# Shaping a nanobody against ribosomal protein uS10

A threonine sits on a helix of the bacterial small ribosomal subunit protein uS10, beside a strand rich in hydrophobic side chains. This surface is the target for a nanobody. All structures and binding effects here are computed, not measured in a laboratory.

Target sequence: MATKVPKKTKTSSKAKAAEEATAKLRIRVMAYESKILDLSVKQIIDTALRYDAKIQGPIPLPTEIKKYTVNRAAFVYKNAREQFEMRIHKRLIDILNPSAKVIEALTNMSLPSGVNIDVKMI

Starting nanobody: QVQLVEYGGGSVQAGGYLRLSCVASGSTSSIVLMGWYRQAPGKERELVASIFFEKYPKYADSVKGRFTISRDNAKNTVYLQMNSLKPEDTAVYYCAAKLGLFPNLRYWGQGTQVTVSS

Modelled complex:
Amino acid sequence: MATKVPKKTKTSSKAKAAEEATAKLRIRVMAYESKILDLSVKQIIDTALRYDAKIQGPIPLPTEIKKYTVNRAAFVYKNAREQFEMRIHKRLIDILNPSAKVIEALTNMSLPSGVNIDVKMI
Amino acid sequence: QVQLVEYGGGSVQAGGYLRLSCVASGSTSSIVLMGWYRQAPGKERELVASIFFEKYPKYADSVKGRFTISRDNAKNTVYLQMNSLKPEDTAVYYCAAKLGLFPNLRYWGQGTQVTVSS
């Protein structure tokens, strides 16, 4: 009979007490065109890295698809219908403990039109 | 869909102080930056102070050390404490709020007059 030596694990309550004042700037970038989205994401990341920011991402988020059906008397066949599809591409970028210089750079950025940005501080 | 209402303007002697406040209503959870601009007669509107969320204030050089901006997100309110006022601080002060990082998405208050007499 082989007896296994019990392994005692002592790491129960290692408090993250030294991890105070942790701030995370969460940036969601959305666009209908993936090319302008990726350019905008690159601009954001390059700007943040210029000031030595720590970055997580970019993480691709699920593409939102909106479908529209148009019933219009202008169609040659009265029962004819058209469907249109719009895709909203999304990326997530987290900037860890951003410095004041990073914040100033980001708020002064110029981005292409057609890009929507949602920002939260966690 | 954000409305901004300024309070606390008025007249004061040089060397005095005033405290402005601006209350935001509507879709306030998206507000990233709040601040104060001022416009004297015949001059362009200029930034006085801004604050990113509750943490990162920025000041114009002409007011640094005299003015203090703060923000209370629970009350959707930004404050401007103006100390050691000078006649050149006389202007209409406008509250501004920015939604997200996009530079063109900014809302303005109606403005409040601040007059500093010698």

Numbering runs sequentially along each chain, without an antibody scheme. Mutations are always in the nanobody, and each variant is built on and compared with the best design so far.

## The helix face and the neighboring pocket

What happens when CDR2 takes F52L and Y56K?

Result: Predicted affinity decreases. In the starting design, the binder's Phe52 lies against target Leu25, Ile103, Thr107 and Met121, while its Tyr56 covers target Ala100 and Ile103 and hydrogen-bonds to the Pro98 backbone. The variant has no reliable placement, possibly because two broad aromatic surfaces disappear together.

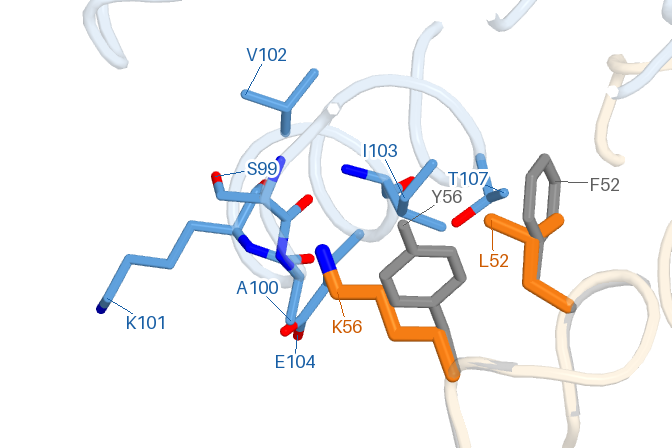
Y56K and F52L are overlaid on the earlier pose near target Ala100, Ile103 and Thr107, with old side chains gray, new ones orange and target residues blue. Throughout, dashed lines are the polar contacts of just the one model drawn; the text goes by what most predictions agree on, which may be fewer bonds.

How does K58R in CDR2 fare with L101F in CDR3?

Result: The pair is computed to be unfavorable. The binder's Lys58 forms a salt bridge with target Glu104, and its Leu101 rests on target Leu106, Thr107 and Val119. Both replacements keep the general chemistry and add bulk, but the model cannot dock the variant convincingly, and neither can be singled out.

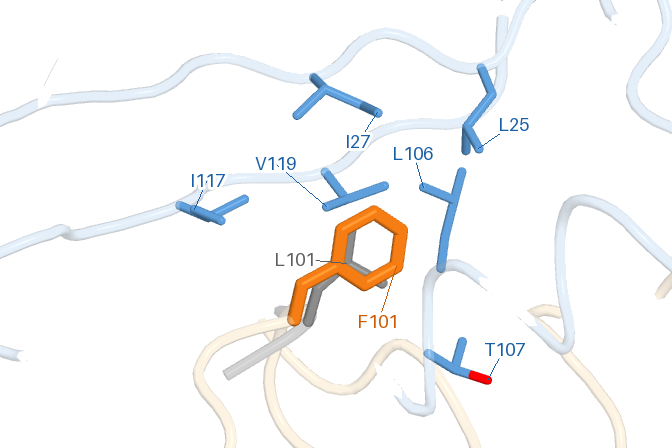
L101F is shown with target Ile27, Leu106, Thr107, Ile117 and Val119.

What about K58F and L101V at the same positions?

Result: This variant scores below the starting design, with no dependable pose. Phenylalanine cannot pair with the charge of target Glu104, and valine has less reach toward the hydrophobic pocket than leucine. Either could matter.

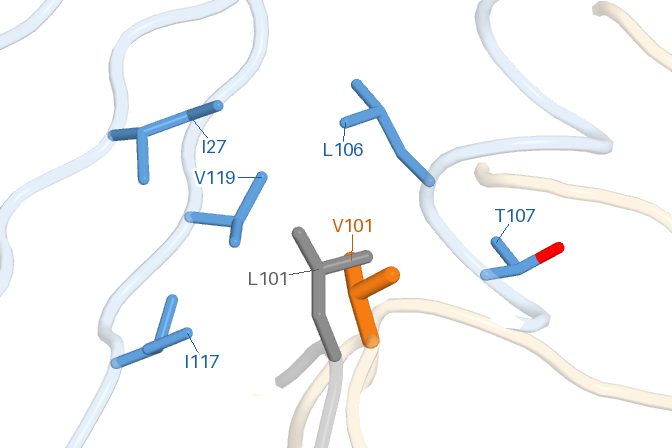
L101V is overlaid on the earlier pose beside target Leu106, Thr107 and Val119.

How does the interface respond to F53W in CDR2 with L101Y?

Result: These mutations are expected to hurt. The binder's Phe53 lies along the target strand at Val119, Lys120 and Met121. Tryptophan needs more room there, while tyrosine at 101 brings a hydroxyl toward greasy side chains. The pose is uncertain, so these explanations are tentative.

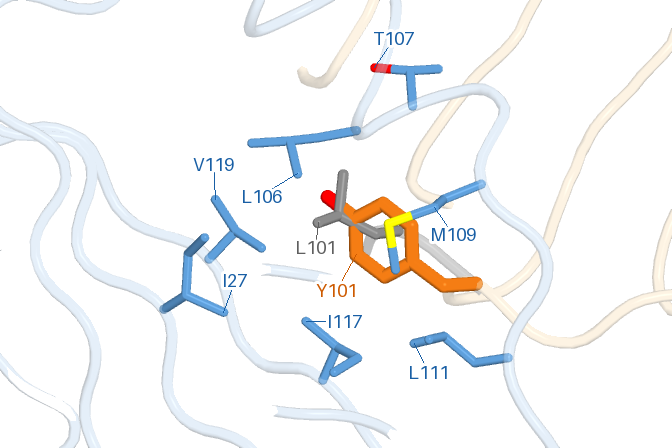
L101Y is shown among target Ile27, Leu106, Ile117 and Val119.

## The strand edge and the loop after the helix

What follows from S30N in CDR1, K55Y in CDR2 and F102G in CDR3?

Result: Predicted affinity increases, and all three are carried forward. Where the binder's Ser30 had no stable contact, Asn30 grazes target Asp118. Position 55 trades a light touch on target Ala23 for one on Met121. Phe102 only brushed target Val115, whereas Gly102 comes close to target Leu106, Thr107, Met109 and Leu111. The binder's Tyr56 also picks up target Ser99. Glycine may let CDR3 approach more closely, though such faint contacts do not settle the cause.

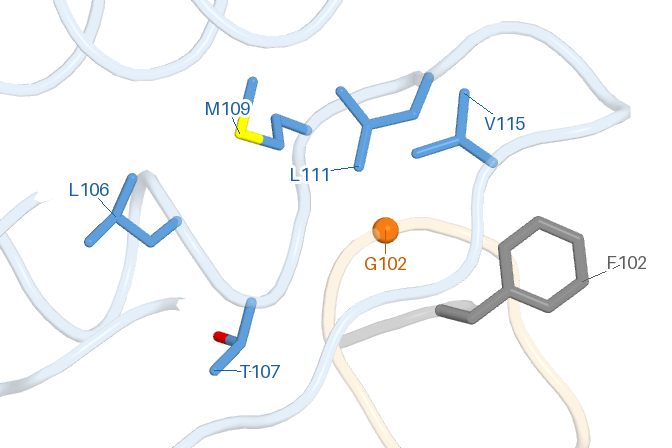
F102G is shown near target Leu106, Thr107, Met109, Leu111 and Val115.

What if F52I is combined with G102S and P103D in CDR3?

Result: The combination is computed to be strongly unfavorable, and no trustworthy pose emerges. It removes the binder's Phe52 ring from the helix face, adds a side chain at Gly102, and replaces the proline resting on target Ser110 with a charged residue. Both packing and loop shape may suffer.

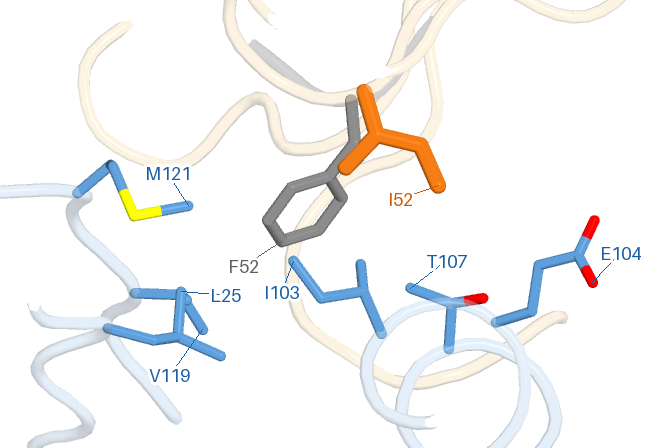
F52I is shown against target Leu25, Ile103, Thr107 and Met121.

What does V32S in CDR1 do alone?

Result: It is expected to help and joins the best design so far. The binder's Val32 sat against target Val119, which serine only skims. Meanwhile, the binder's Asn30 gains a hydrogen bond to target Asp118, and its Lys98 recovers one to the target Thr107 backbone that the starting design also had. A smaller side chain may let neighboring polar groups settle into place.

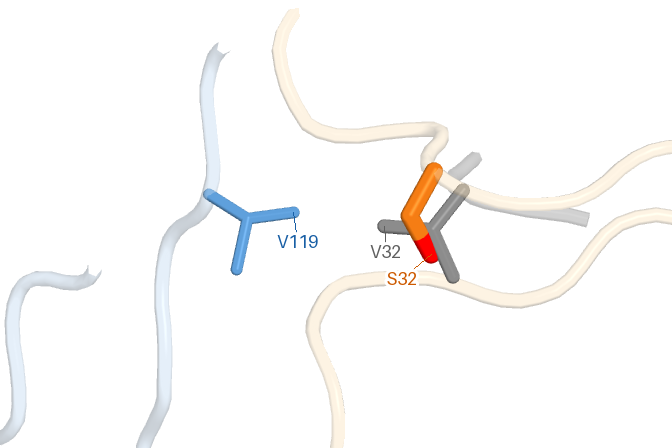
V32S is shown beside target Val119.

How does L101F fare on this background, paired with R106D in CDR3?

Result: The variant scores above the best design so far, and both mutations stay. Phe101 keeps leucine's contacts with target Ile27, Leu106, Ile117 and Val119 and adds Thr107. The binder's Gly102 now makes backbone-to-backbone hydrogen bonds with target Thr107 and Met109, and its Pro103 rests on target Ser110. Neither arginine nor aspartate at binder position 106 has a steady contact.

Fuller packing by the ring is a plausible explanation, but it is not tested alone. The earlier setback with L101F involved another partner mutation and different surrounding loops.

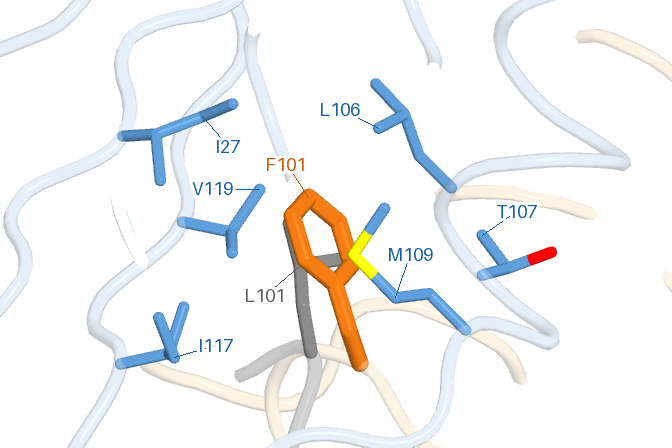
L101F is shown with target Ile27, Leu106, Thr107, Met109, Ile117 and Val119.

What is the effect of N30R, Y56W and F101Y together?

Result: Predicted affinity decreases sharply, and the binder's position becomes uncertain. Its Asn30 had been hydrogen-bonding to the backbone of target Ile117 and Val119, which the much longer arginine may not reproduce. Tryptophan lacks the hydroxyl of Tyr56, and Tyr101 introduces one at the hydrophobic pocket. Their separate effects are unknown.

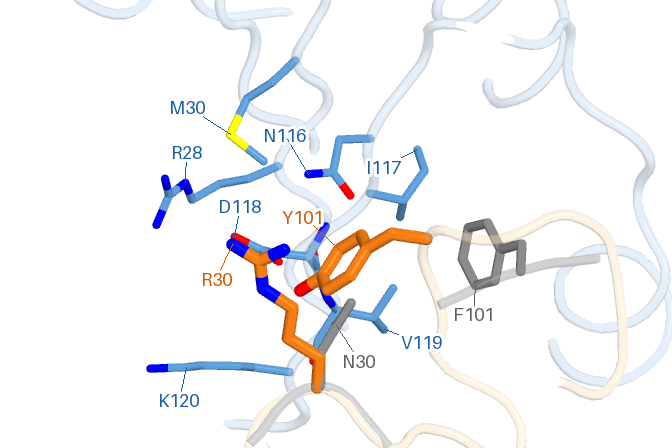
F101Y and N30R are overlaid on the earlier pose near target Arg28, Met30 and the stretch from Asn116 to Lys120.

How do L33V in CDR1 and F53L change things?

Result: They are computed to be favorable and are retained. Val33 reaches target Thr107, whereas Leu33 had no lasting contact, and Leu53 covers the same strand residues as phenylalanine. The binder's Phe101 adds target Ile44 and Met109, and its Phe52 exchanges target Met121 for Val119. The bond from binder Asn30 to target Val119 is lost, as is the contact of binder Pro103 with target Ser110. The smaller side chains may allow a snugger fit around Phe101 that outweighs these losses.

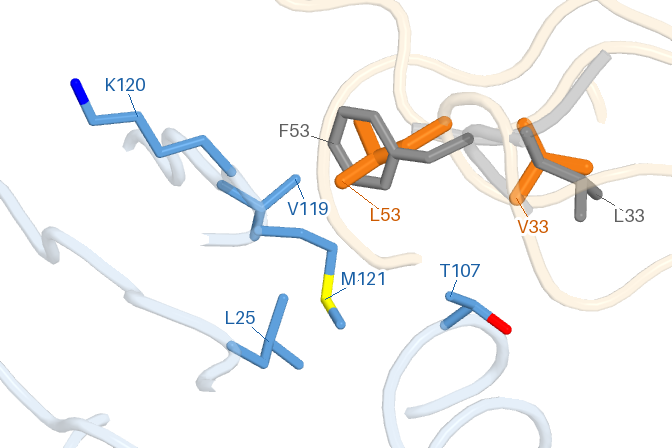
F53L and L33V are shown with target Leu25, Thr107, Val119, Lys120 and Met121.

## The two ends of the helix and the adjoining strand

What does K98R in CDR3 do by itself?

Result: It is expected to hurt substantially. The binder's Lys98 hydrogen-bonds to both the target Thr107 backbone and target Asn108, while arginine keeps only the Thr107 bond. Since the charge is unchanged, lysine's compact tip probably suits this end of the helix better than arginine's broad, flat one.

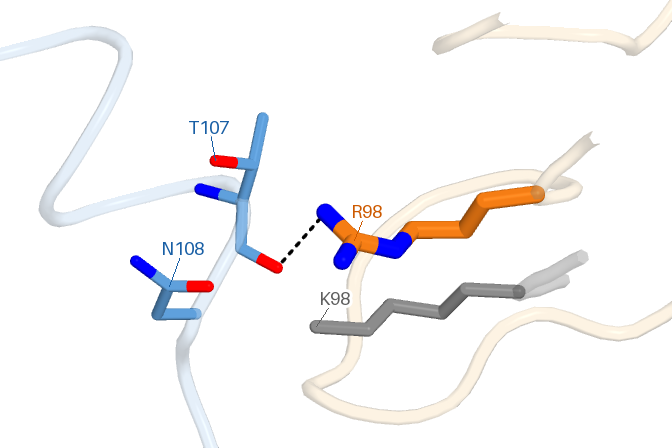
K98R is shown beside target Thr107 and Asn108.

How does the design take N30F with Y56L?

Result: The variant scores far below the best design so far and lacks a credible pose. The binder's Asn30 now only grazes target Ile117 and Asp118, but its Tyr56 still bonds to the target Pro98 backbone and covers Pro98, Ala100 and Ile103. Leucine cannot supply that bond, although the bulky Phe30 may share responsibility.

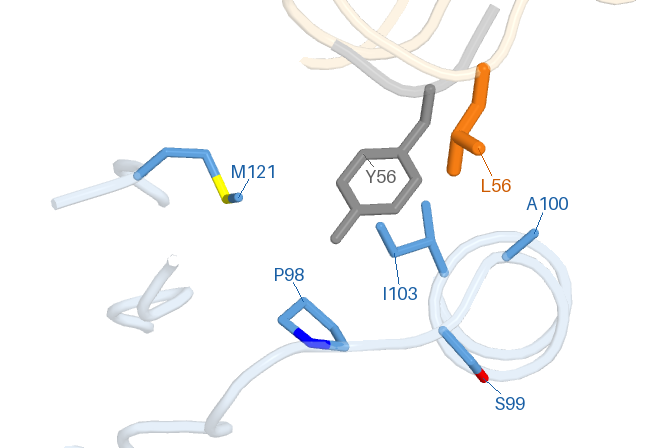
Y56L is shown near target Pro98, Ser99, Ala100 and Ile103.

What comes of pairing L53F with G102A?

Result: Predicted affinity decreases steeply, and the pose shifts. Phe53 touches the same strand residues as leucine, but Ala102 loses glycine's backbone bonds to target Thr107 and Met109. The binder's Val33 leaves target Thr107, and its Lys98 releases target Asn108. Its Phe52 returns from target Val119 to Met121, and its Asn30 regains the bond to Val119. Because Phe53 was present in earlier successful variants, alanine's added methyl is the likelier problem, though that remains an inference.

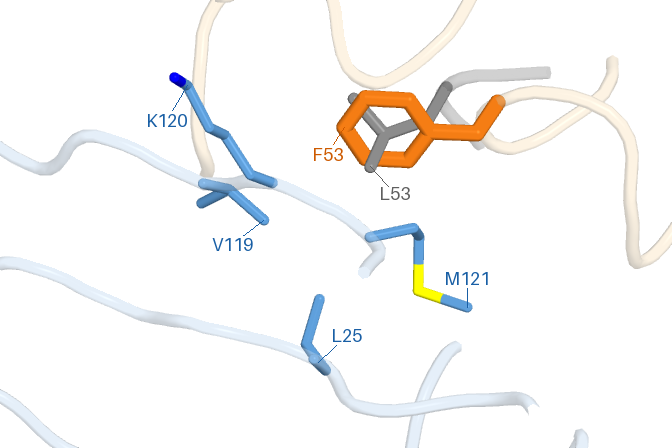
L53F is shown against target Leu25, Val119, Lys120 and Met121.

What happens with the polar pair N30H and Y56Q?

Result: They are computed to be unfavorable. His30 gains a hydrogen bond to the target Ile117 backbone. Gln56 still touches target Ala100 and Ile103 but loses both the bond to Pro98 and the packing against it. This suggests that the new bond at the strand does not make up for losing tyrosine at the helix.

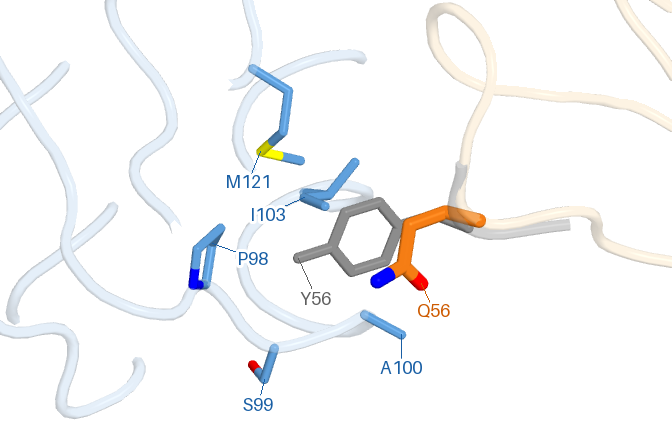
Y56Q is shown with target Pro98, Ser99, Ala100 and Ile103.

How do F52N, K58M and K98R behave together?

Result: The model expects them to hurt badly and finds no firm placement. Asn52 puts a small polar group where phenylalanine covered target Leu25, Ile103, Thr107 and Val119, and Met58 cannot form the salt bridge to target Glu104. K98R is already costly alone, so the other two cannot be judged separately.

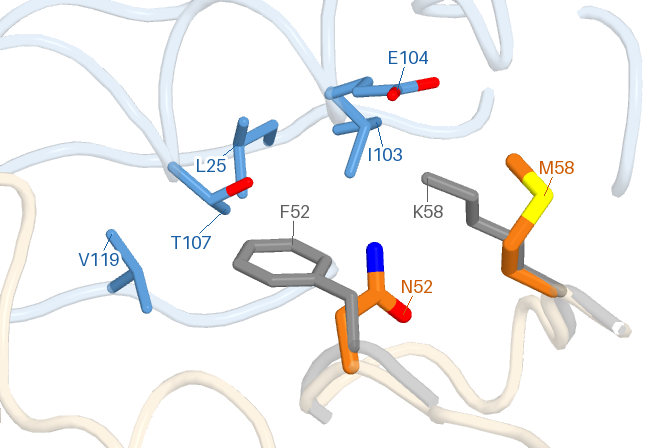
K58M and F52N are overlaid on the earlier pose near target Leu25, Ile103, Glu104, Thr107 and Val119.

What do the larger rings of N30Y, S32W and F101W bring?

Result: This variant scores far below the best design so far, in a displaced pose. Light CDR1 contacts become firmer, with Tyr30 on target Ile117 and Trp32 on target Ile117 and Val119. Trp101, however, loses target Ile27, Ile44, Thr107 and Val119, keeping Leu106, Met109, Leu111 and Ile117. The combined bulk may prevent CDR3 from seating fully.

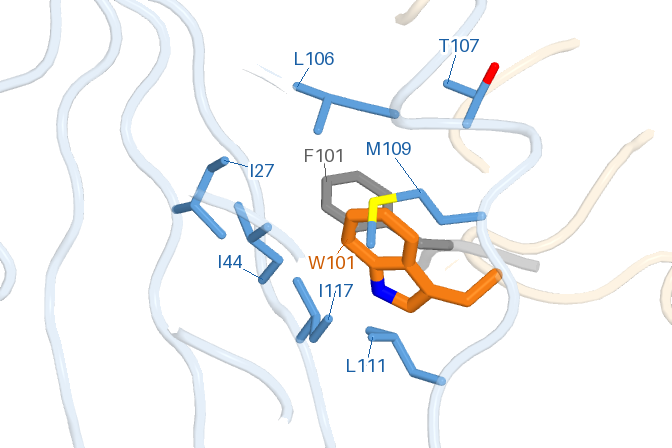
F101W is shown among target Ile27, Ile44, Leu106, Met109, Leu111 and Ile117.

## The whole interface

The best design overall carries S30N, V32S, L33V, F53L, K55Y, L101F, F102G and R106D. It scores far above the starting nanobody, and its interface is predicted with confidence.

Final nanobody: QVQLVEYGGGSVQAGGYLRLSCVASGSTSNISVMGWYRQAPGKERELVASIFLEYYPKYADSVKGRFTISRDNAKNTVYLQMNSLKPEDTAVYYCAAKLGFGPNLDYWGQGTQVTVSS

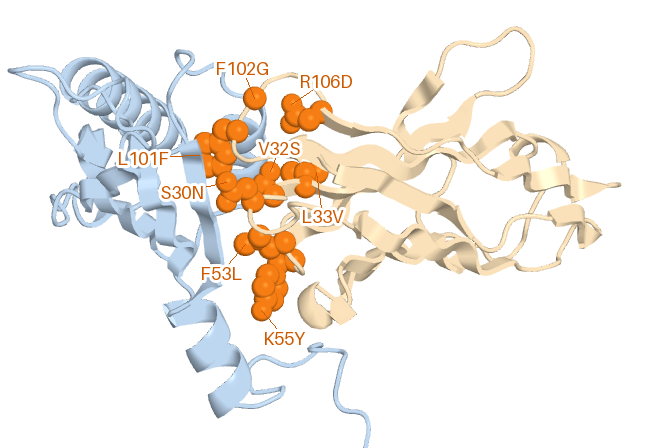
The final complex has the target in pale blue, the binder in pale orange and the side chains that differ from the start as orange spheres.

The predictions favor a binder that surrounds target Thr107 with both packing and hydrogen bonds. In CDR3, Phe101 fills the hydrophobic pocket lined by target Ile27, Ile44, Leu106, Met109, Leu111, Ile117 and Val119. Gly102 pairs with the target backbone at Thr107 and Met109, and Lys98 bonds to target Thr107 and Asn108.

In CDR2, they favor the ring of Phe52 between helix and strand, the ring and hydroxyl of Tyr56 at target Pro98, and the positive charge of Lys58 opposite target Glu104. Leu53 and Tyr55 cover the strand around target Met121. In CDR1, modest side chains are preferred, with serine at 32 and valine at 33.

The clearest thing to avoid is arginine at binder position 98. On weaker evidence from combined mutations, the predictions also disfavor bulky residues at 30 and 32, tyrosine or tryptophan at 101, a side chain at 102, and replacing Phe52, Tyr56 or Lys58.